The starting design was a helical minibinder of 89 residues, set against a bacterial DUF6265 domain-containing protein. Every structure and every effect on binding described here was predicted by computation, not measured.

Target sequence: MKILIYFLLSATCLLNAQNTISYKEGMKSPDATLNNIEWLTGHWKGEAFGGIAEEIWSPPLGGVMMFSFRLVADDAISFYEFGHIRETEDTLILQLKHFNGDLSGWEEKDETIDFKLVKLEENRLYFNDFTIERISDKEINMYVEIGEEDGSSNEVKFNYHRQ

Starting binder: DAAERALEEMRASLRYFISHLRRRDDGNPRRRRQLRPLDEIASEEDLTREEFLDKFEEFLEEGEGFTDPQAEFLRRQYERFRRVLEEEQ

Computed backbone of the complex, before any changes:
């Protein structure tokens, strides 16, 4: 009985709908401005990786919306992300860097992790393998593609609520 | 049940770390060889908790090409998982 229950729960988790879109060779990012995503501004909190995930997004200024992210596990910082969505060439790009809790960085000085814009809908931003979804003025989701070795797709979901 | 949930959450964090490194240098053969053992550990559903812990420890001892901060992040994930397993026993 327990084995059957575990199998059913496991299967349910594996059947989640795909929310991310990959940027493929030959694509061109659609036209977009930060006006399309002002709803992302704010202080958001949720759970991820067995800890507390928190993000803070600035309003648009200087062609940029800045953000900070932290994961807190066992009452300590697991890692940070700092970055921005910026306007460039009539479209948007999301760029970030990762840090440990002492601000030592995972990336080299001039290296960023870049996410090109794939698609823009009224309530969804599709960056390469990274989707930001508006549910309401007080709730958003973020989905990150984390692929499997066998080529199948899998996603991590951050369900955030405005603070 | 709590330990199984914790294992799945830790596997998700490892997959997130791997996806980050792949995105930086997609198609790089050296990066793929570097990440293969960790990707196998994170994706292998038939591992017992102890097998997962043993394979992760082996990877930490033998893994190469990570910067010091990346290696520290991985070590912290390992220690967190070990603690969860010890608390269950």
């Amino acid at each position: 009985m327990k084995i059957l229950i575990y199998f059913l729960l496991s299967a349910t988790c594996l059947l989640n709908a795909q929310n991310t879109i990959s940027y493929k060779e030959g694509m061109k990012s659609p036209d977009a401005t930060l006006n399309n995503i002002e709803w992302l501004t704010g202080h958001w909190k949720g759970e991820a990786f067995g800890g507390i995930a928190e993000e803070i997004w600035s309003p648009p200024l200087g062609g940029v919306m800045m953000f900070s992210f932290r994961l807190v596990a066992d009452d300590a910082i697991s890692f940070y992300e700092f970055g921005h969505i910026r306007e460039t060439e009539d479209t948007l790009i999301l760029q970030l860097k990762h840090f440990n809790g002492d601000l030592s960085g995972w990336e080299e000085k001039d290296e960023t992790i870049d996410f090109k814009l794939v698609k823009l809908e009224e309530n969804r931003l599709y960056f390469n393998d990274f989707t930001i979804e508006r549910i309401s003025d007080k709730e958003i989701n973020m989905y990150v593609e984390i692929g499997e070795e066998d080529g199948s797709s899998n996603e991590v979901k951050f369900n955030y609520h405005r603070q | 049940d709590a330990a199984e949930r914790a294992l799945e959450e830790m596997r998700a964090s490892l997959r997130y770390f791997i996806s980050h490194l792949r995105r930086r240098d997609d198609g790089n053969p050296r990066r793929r060889r570097q990440l293969r053992p960790l990707d196998e550990i994170a994706s292998e559903e038939d591992l017992t908790r102890e097998e997962f812990l043993d394979k992760f420890e082996e990877f930490l001892e033998e893994g190469e090409g990570f910067t010091d901060p990346q290696a520290e992040f991985l070590r912290r994930q390992y220690e967190r998982f070990r603690r969860v397993l010890e608390e269950e026993q």

The binder lay across the target's strands and adjoining loops. From helix 1, Tyr16 packed against the target's Phe49, Phe79, Val144 and Phe158 and hydrogen-bonded to Glu81, while Phe17 rested on the target's Trp106. Helix 4 stretched from that tryptophan to the target's Asp74, and helix 2 faced its acidic Glu148 and Glu149. Edits below always refer to the binder, and the starting design was the first running best.

The first design combined p.Ala12Leu, p.Arg36Leu and p.Glu40Lys. Ala12 had touched the target's Phe49, Arg36 had formed a salt bridge with its Glu149, and Glu40 had sat near that same acid. Predicted binding was essentially unchanged, and the edits were not kept. Leu12 additionally reached the target's Val156, while Leu36 and Lys40 made no lasting contact, so gains and losses may have cancelled.

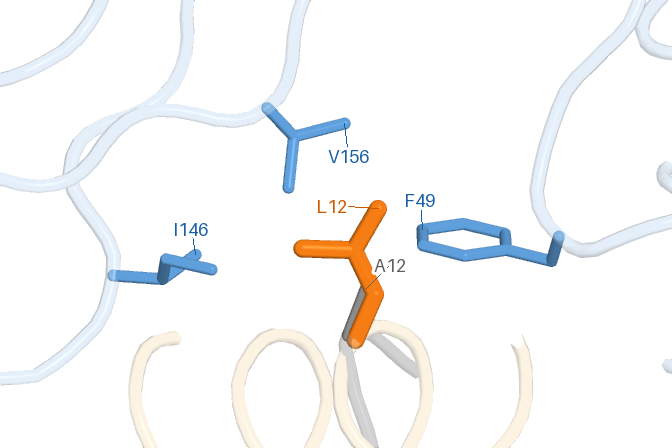
The edit p.Ala12Leu beside the target's Phe49, Ile146 and Val156, with the old side chain gray, the new one orange and target residues blue. Each close-up shows one of several predicted models, with close polar atoms joined by dashes; only those that persist from model to model count as bonds in the text.

Next came p.Ala12Pro, p.Gln77Ser and p.Arg83Met, replacing the alanine on the target's Phe49, a glutamine grazing its Ser78 and an arginine paired with its Asp74. The set was predicted to be harmless but no improvement, and was left behind. Pro12 still touched Phe49, whereas Ser77 and Met83 had no steady partner, suggesting that the Arg83 salt bridge was dispensable.

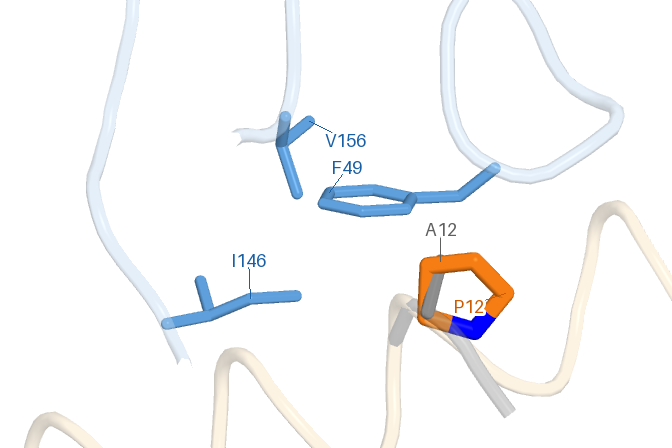
The edit p.Ala12Pro with the target's Phe49, Ile146 and Val156.

The third design carried p.Glu9Ser, p.Arg15Phe and p.Pro69Leu. Glu9 had lain against the target's Phe49 and Gly50, Arg15 against its Ile146 and Glu148, and Pro69 against its Ser104 and Gly105, with a backbone hydrogen bond to Asn100. This design was predicted to bind far worse. It could not be placed reliably on the target, leaving no contacts to explain the loss.

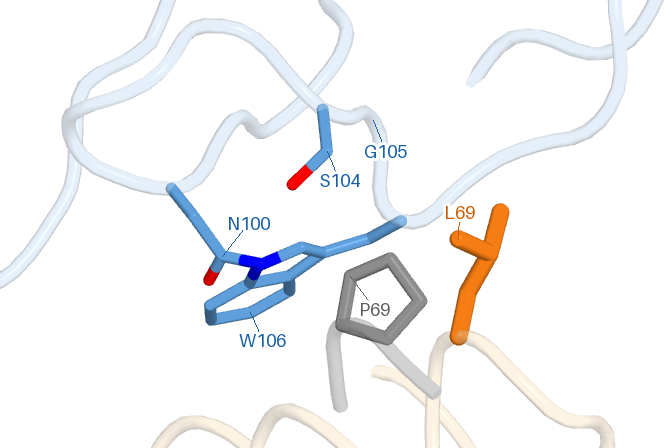
The edit p.Pro69Leu with the target's Asn100, Ser104, Gly105 and Trp106.

Another design joined p.Pro69Leu to p.Glu40Leu and p.Gln70Leu. Besides the proline's loop contacts, this concerned the acid near the target's Glu149 and a glutamine that packed on its Trp106 and bonded to that residue's backbone. Predicted binding was reduced, and the pose was uncertain. Leucine cannot supply glutamine's side-chain hydrogen bond, which may have contributed.

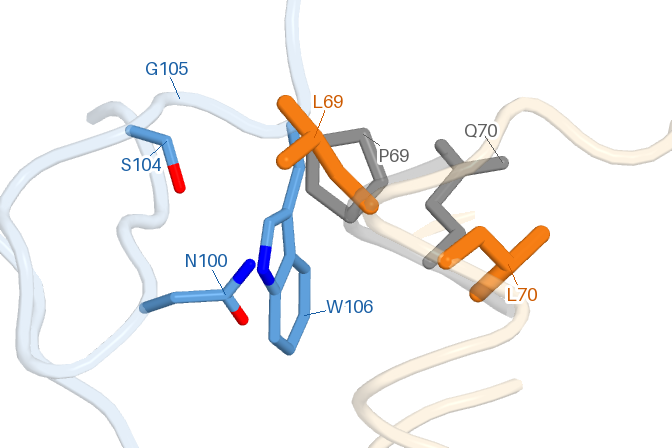
The edits p.Pro69Leu and p.Gln70Leu with the target's Asn100, Ser104, Gly105 and Trp106.

The same p.Pro69Leu was then tried with p.Glu4Met, at a position without steady target contact, and p.Ala12Glu, beside the target's Phe49. The modelled interaction got weaker, again without a dependable pose. Leu69 was common to these three setbacks, hinting that a compact proline suited the start of helix 4, although that edit was never tested alone.

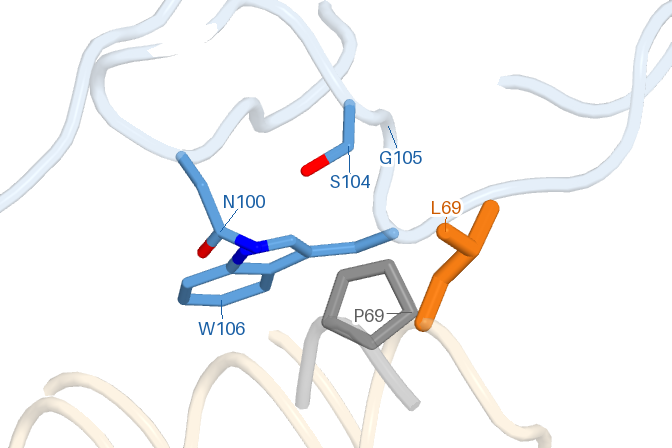
The edit p.Pro69Leu near the target's Asn100, Ser104, Gly105 and Trp106.

The sixth design made p.Glu9Asp, p.Ser19Ala and p.Phe73Tyr. Glu9 had contacted the target's Phe49 and Gly50, Ser19 had brushed its Glu145 and Ile146, and Phe73 had packed on its Phe79 and Trp106. Together the edits were expected to enhance affinity, and this became the running best. Asp9 and Tyr73 kept their predecessors' partners, while Ala19 and the binder's Tyr16 now packed on the target's Ile146. Closer nonpolar packing there may have helped, but no single edit could be credited.

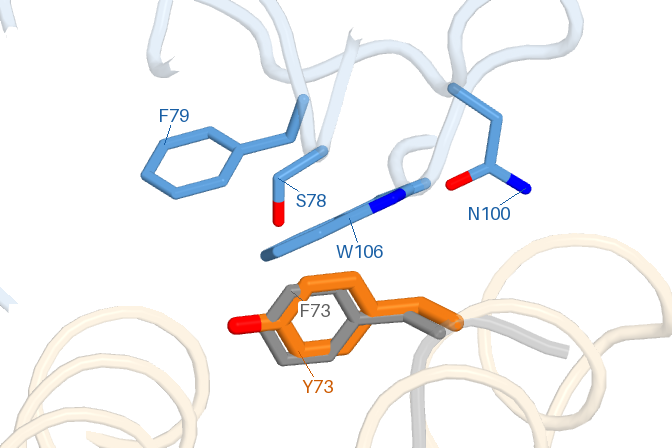
The edit p.Phe73Tyr with the target's Ser78, Phe79, Asn100 and Trp106.

On that background, p.Arg15Ile replaced an arginine lying on the target's Ile146. The edit was predicted to be harmful and was dropped. Ile15 still touched Ile146, but the binder's Tyr16 no longer did, and its Arg80 left the target's Ala73. The branched side chain perhaps shifted how the binder sat.

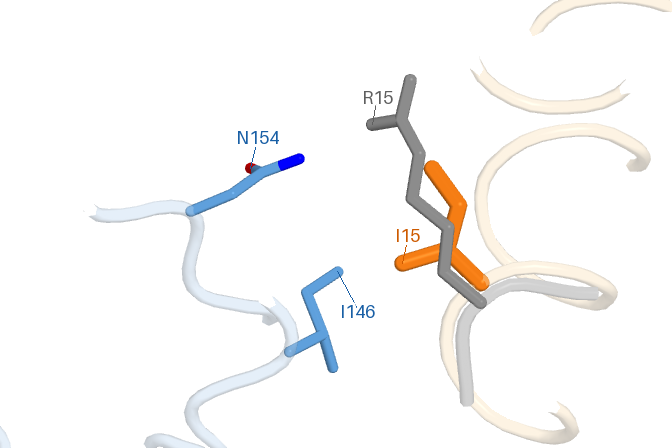
The edit p.Arg15Ile with the target's Ile146 and Asn154.

The following design brought together p.Arg22Ile, p.Gln70Lys and p.Arg80Gln. Arg22 had lacked a steady partner, Gln70 had held the target's Trp106, and Arg80 had packed on its Ala73 and bonded to the backbone of Phe49 and Gly50. These edits were expected to reduce affinity sharply. No trustworthy pose emerged, so lost backbone hydrogen bonds were only a possible cause.

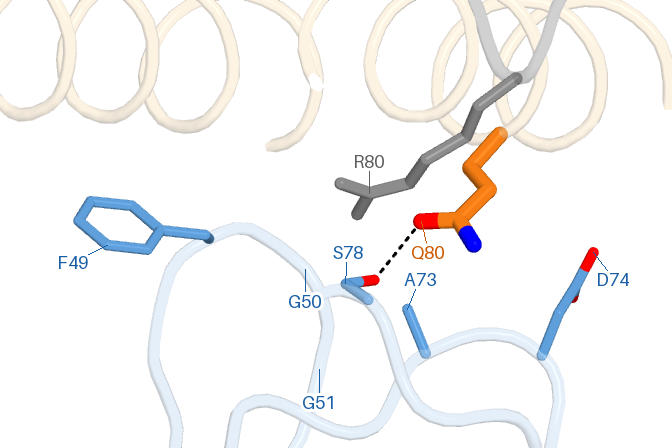
The edit p.Arg80Gln with the target's Phe49, Gly50, Ala73 and Asp74.

With p.Asp39Glu, an acid that by now made no steady target contact was lengthened. Predicted binding stayed about the same, and the aspartate remained. Glu39 approached the target's Glu148 and Glu149, where its like charge presumably offered nothing useful.

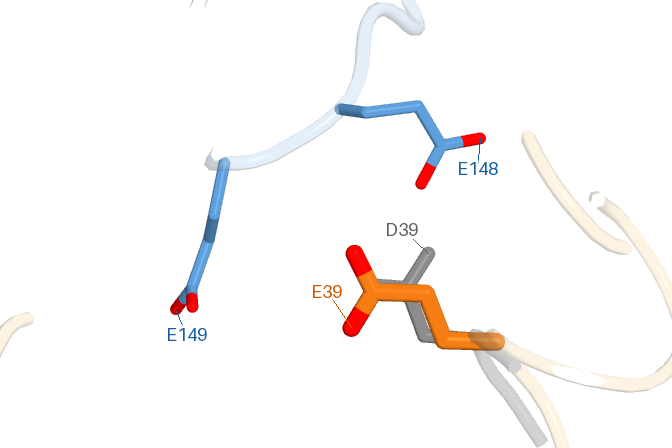
The edit p.Asp39Glu with the target's Glu148 and Glu149.

The edit p.Arg24Ala removed a side chain that packed on the target's Glu111 and Ile113 and formed a salt bridge with the former. It was predicted to be helpful and entered the running best. Ala24 only grazed those residues, but the binder's His20 gained contact with Ile113. Room for helix 1 to settle may have been worth more than the salt bridge.

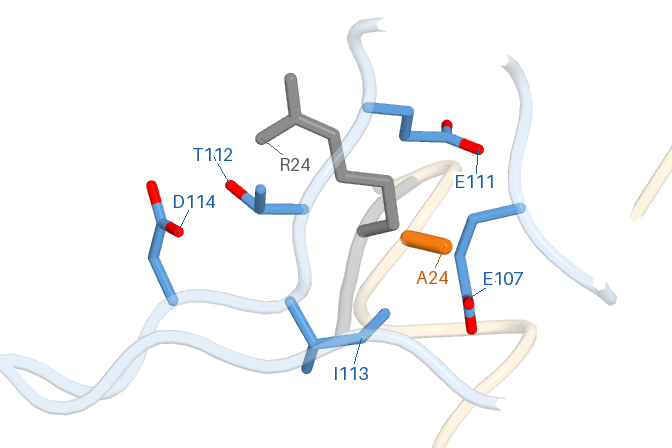
The edit p.Arg24Ala with the target's Glu107, Glu111 and Ile113.

Then p.Ser13Lys changed a serine that was only just touching the target's Phe49. The modelled interaction was about as strong as before, and the edit was not adopted. Lys13 packed on Phe49, but hydrogen bonds from the binder's Gln77 and Arg80 disappeared, possibly offsetting the gain.

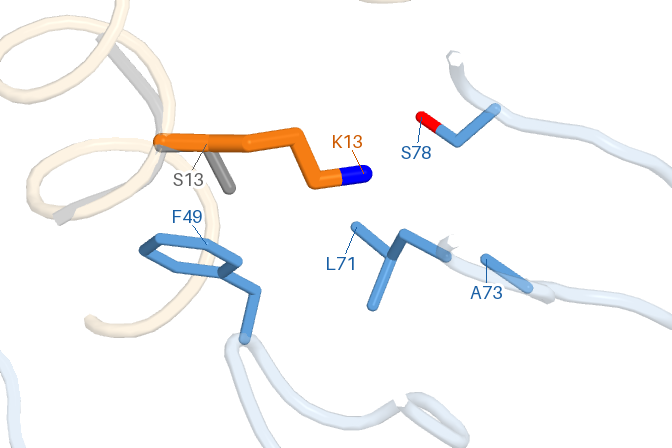
The edit p.Ser13Lys with the target's Phe49, Leu71, Ala73 and Ser78.

The twelfth design contained p.Phe17Leu, p.Arg23Gly and p.Arg80Lys. Phe17 had rested on the target's Trp106. Arg23 had packed on the target's Ile113 and Phe115, paired with Asp129 and bonded to the Glu145 backbone, while Arg80 had engaged the target's Phe49, Gly50, Ala73 and Asp74. Predicted binding was greatly reduced. Leu17 still met Trp106, but Gly23 made only a backbone bond to the target's Asn128, and Lys80 kept just the Asp74 salt bridge. Losing the arginines' contacts, shrinking residue 17 or loosening the helix with glycine could each have mattered.

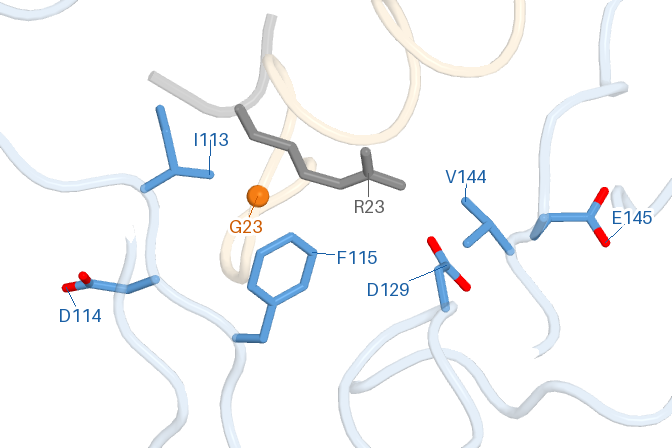
The edit p.Arg23Gly with the target's Ile113, Phe115, Asp129 and Glu145.

Tested alone, p.Phe17Arg replaced the ring lying on the target's Trp106. The design was predicted to bind much worse. Arg17 still reached Trp106, but the binder's His20, Gln77 and Arg80 lost contacts with the target's Ile113, Ser78 and Ala73, respectively. A flexible, charged side chain probably fitted this aromatic patch poorly and unsettled both helices.

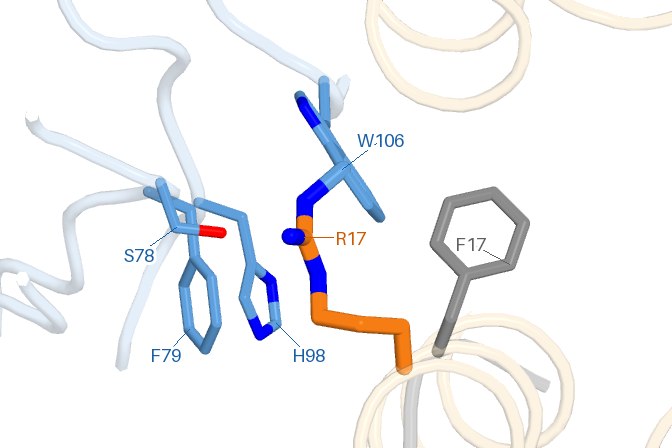
The edit p.Phe17Arg with the target's Ser78, Phe79, His98 and Trp106.

The edit p.Asp39Tyr returned to the helix 2 aspartate that had no steady partner. The modelled interaction got stronger, making this the running best. Tyr39 packed on the target's Glu148. An uncharged ring could plausibly lie against this acidic loop without the repulsion that aspartate or glutamate would face.

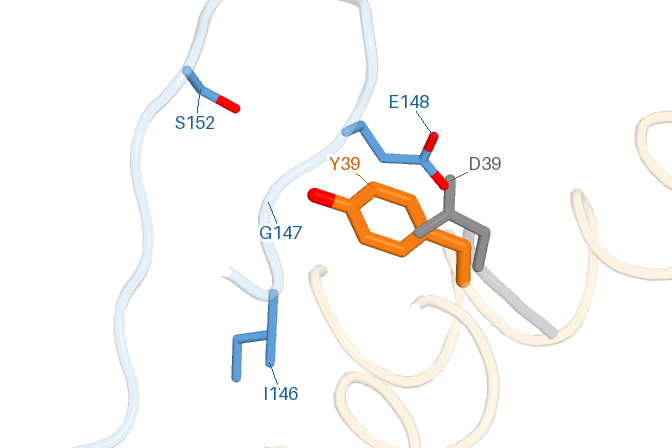
The edit p.Asp39Tyr with the target's Ile146, Gly147, Glu148 and Ser152.

Next were p.Arg15Gln, p.Tyr16Phe and p.Tyr73Asp. Arg15 had touched the target's Ile146, Tyr16 had sat in its hydrophobic cluster while bonding to Glu81, and Tyr73 had covered its Phe79 and Trp106. The combination was predicted to be very harmful, and no reliable placement was found. Removing the Tyr16 hydroxyl and putting an acid against aromatic rings were both plausible causes, but could not be separated from each other or from the change at position 15.

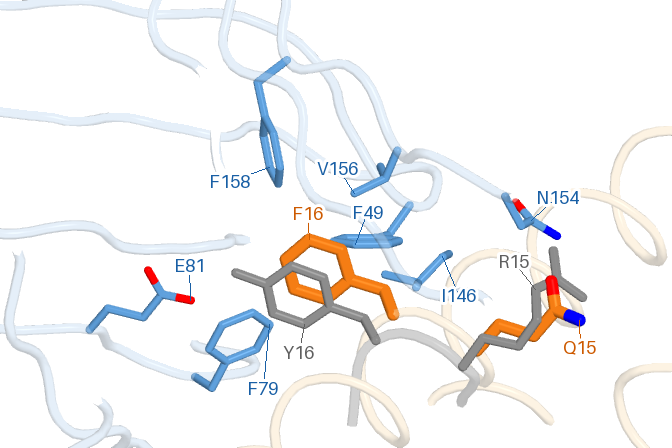
The edits p.Tyr16Phe and p.Arg15Gln, laid onto the earlier design's pose, with the target's Phe49, Phe79, Glu81 and Ile146.

The sixteenth design introduced p.Ser13Leu, p.His20Met and p.Thr67Ser. Ser13 had skimmed the target's Phe49, His20 had packed on its His98 and Ile113, and Thr67 had lightly touched its Trp106 and Glu108. Predicted binding was improved, and all three edits were kept. Leu13 packed on Phe49, Met20 retained the histidine's partners, and Ser67 still brushed Trp106. The binder's Tyr73 and Arg76 gained hydrogen bonds to the target's Ser78 and Ile77 backbone, although its Tyr16 lost Val156 and Phe158. Better hydrophobic fit along helix 1 was a likely contributor, but the edits were not tested separately.

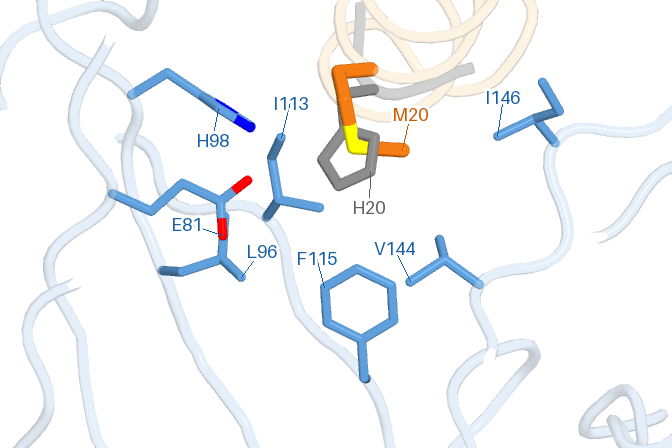
The edit p.His20Met with the target's Glu81, His98, Ile113 and Phe115.

That design was the overall best, with a confidently modelled interface, and was predicted to bind far better than the start. It carried p.Glu9Asp, p.Ser13Leu, p.Ala19 in place of Ser19, p.His20Met, p.Arg24Ala, p.Asp39Tyr, p.Thr67Ser and p.Phe73Tyr.

Final binder: DAAERALEDMRALLRYFIAMLRRADDGNPRRRRQLRPLYEIASEEDLTREEFLDKFEEFLEEGEGFSDPQAEYLRRQYERFRRVLEEEQ

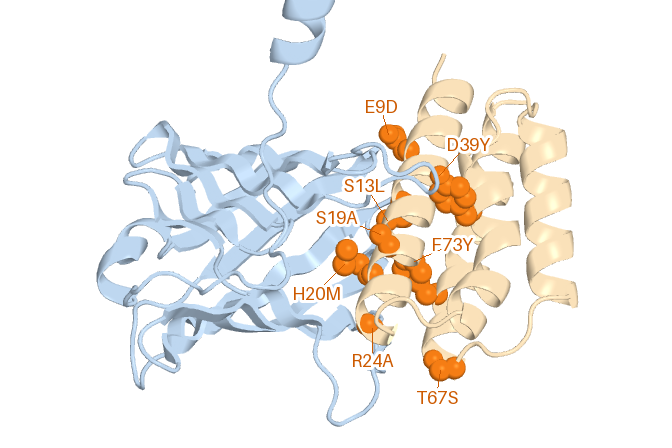
The whole final complex, with the target pale blue, the binder pale orange and side chains that differ from the start as orange spheres.

Overall, the predictions favored an aromatic core of binder Tyr16, Phe17 and Tyr73 against the target's Phe49, Phe79 and Trp106, with Tyr16 also bonding to Glu81. Around it they favored nonpolar side chains at binder positions 13, 19 and 20, a small residue at 24, and tyrosine rather than an acid at 39, facing the target's Glu148 and Glu149. The clearest things to avoid were arginine at 17 and isoleucine at 15. The predictions also supported keeping the binder's Pro69 and Gln70 on the Trp106 loop and its Arg23 and Arg80 near the target's Asp129 and Asp74, though that evidence came only from combined edits. Salt bridges from binder positions 24, 36 and 83 appeared expendable, so charge pairing alone was a poor guide to predicted binding.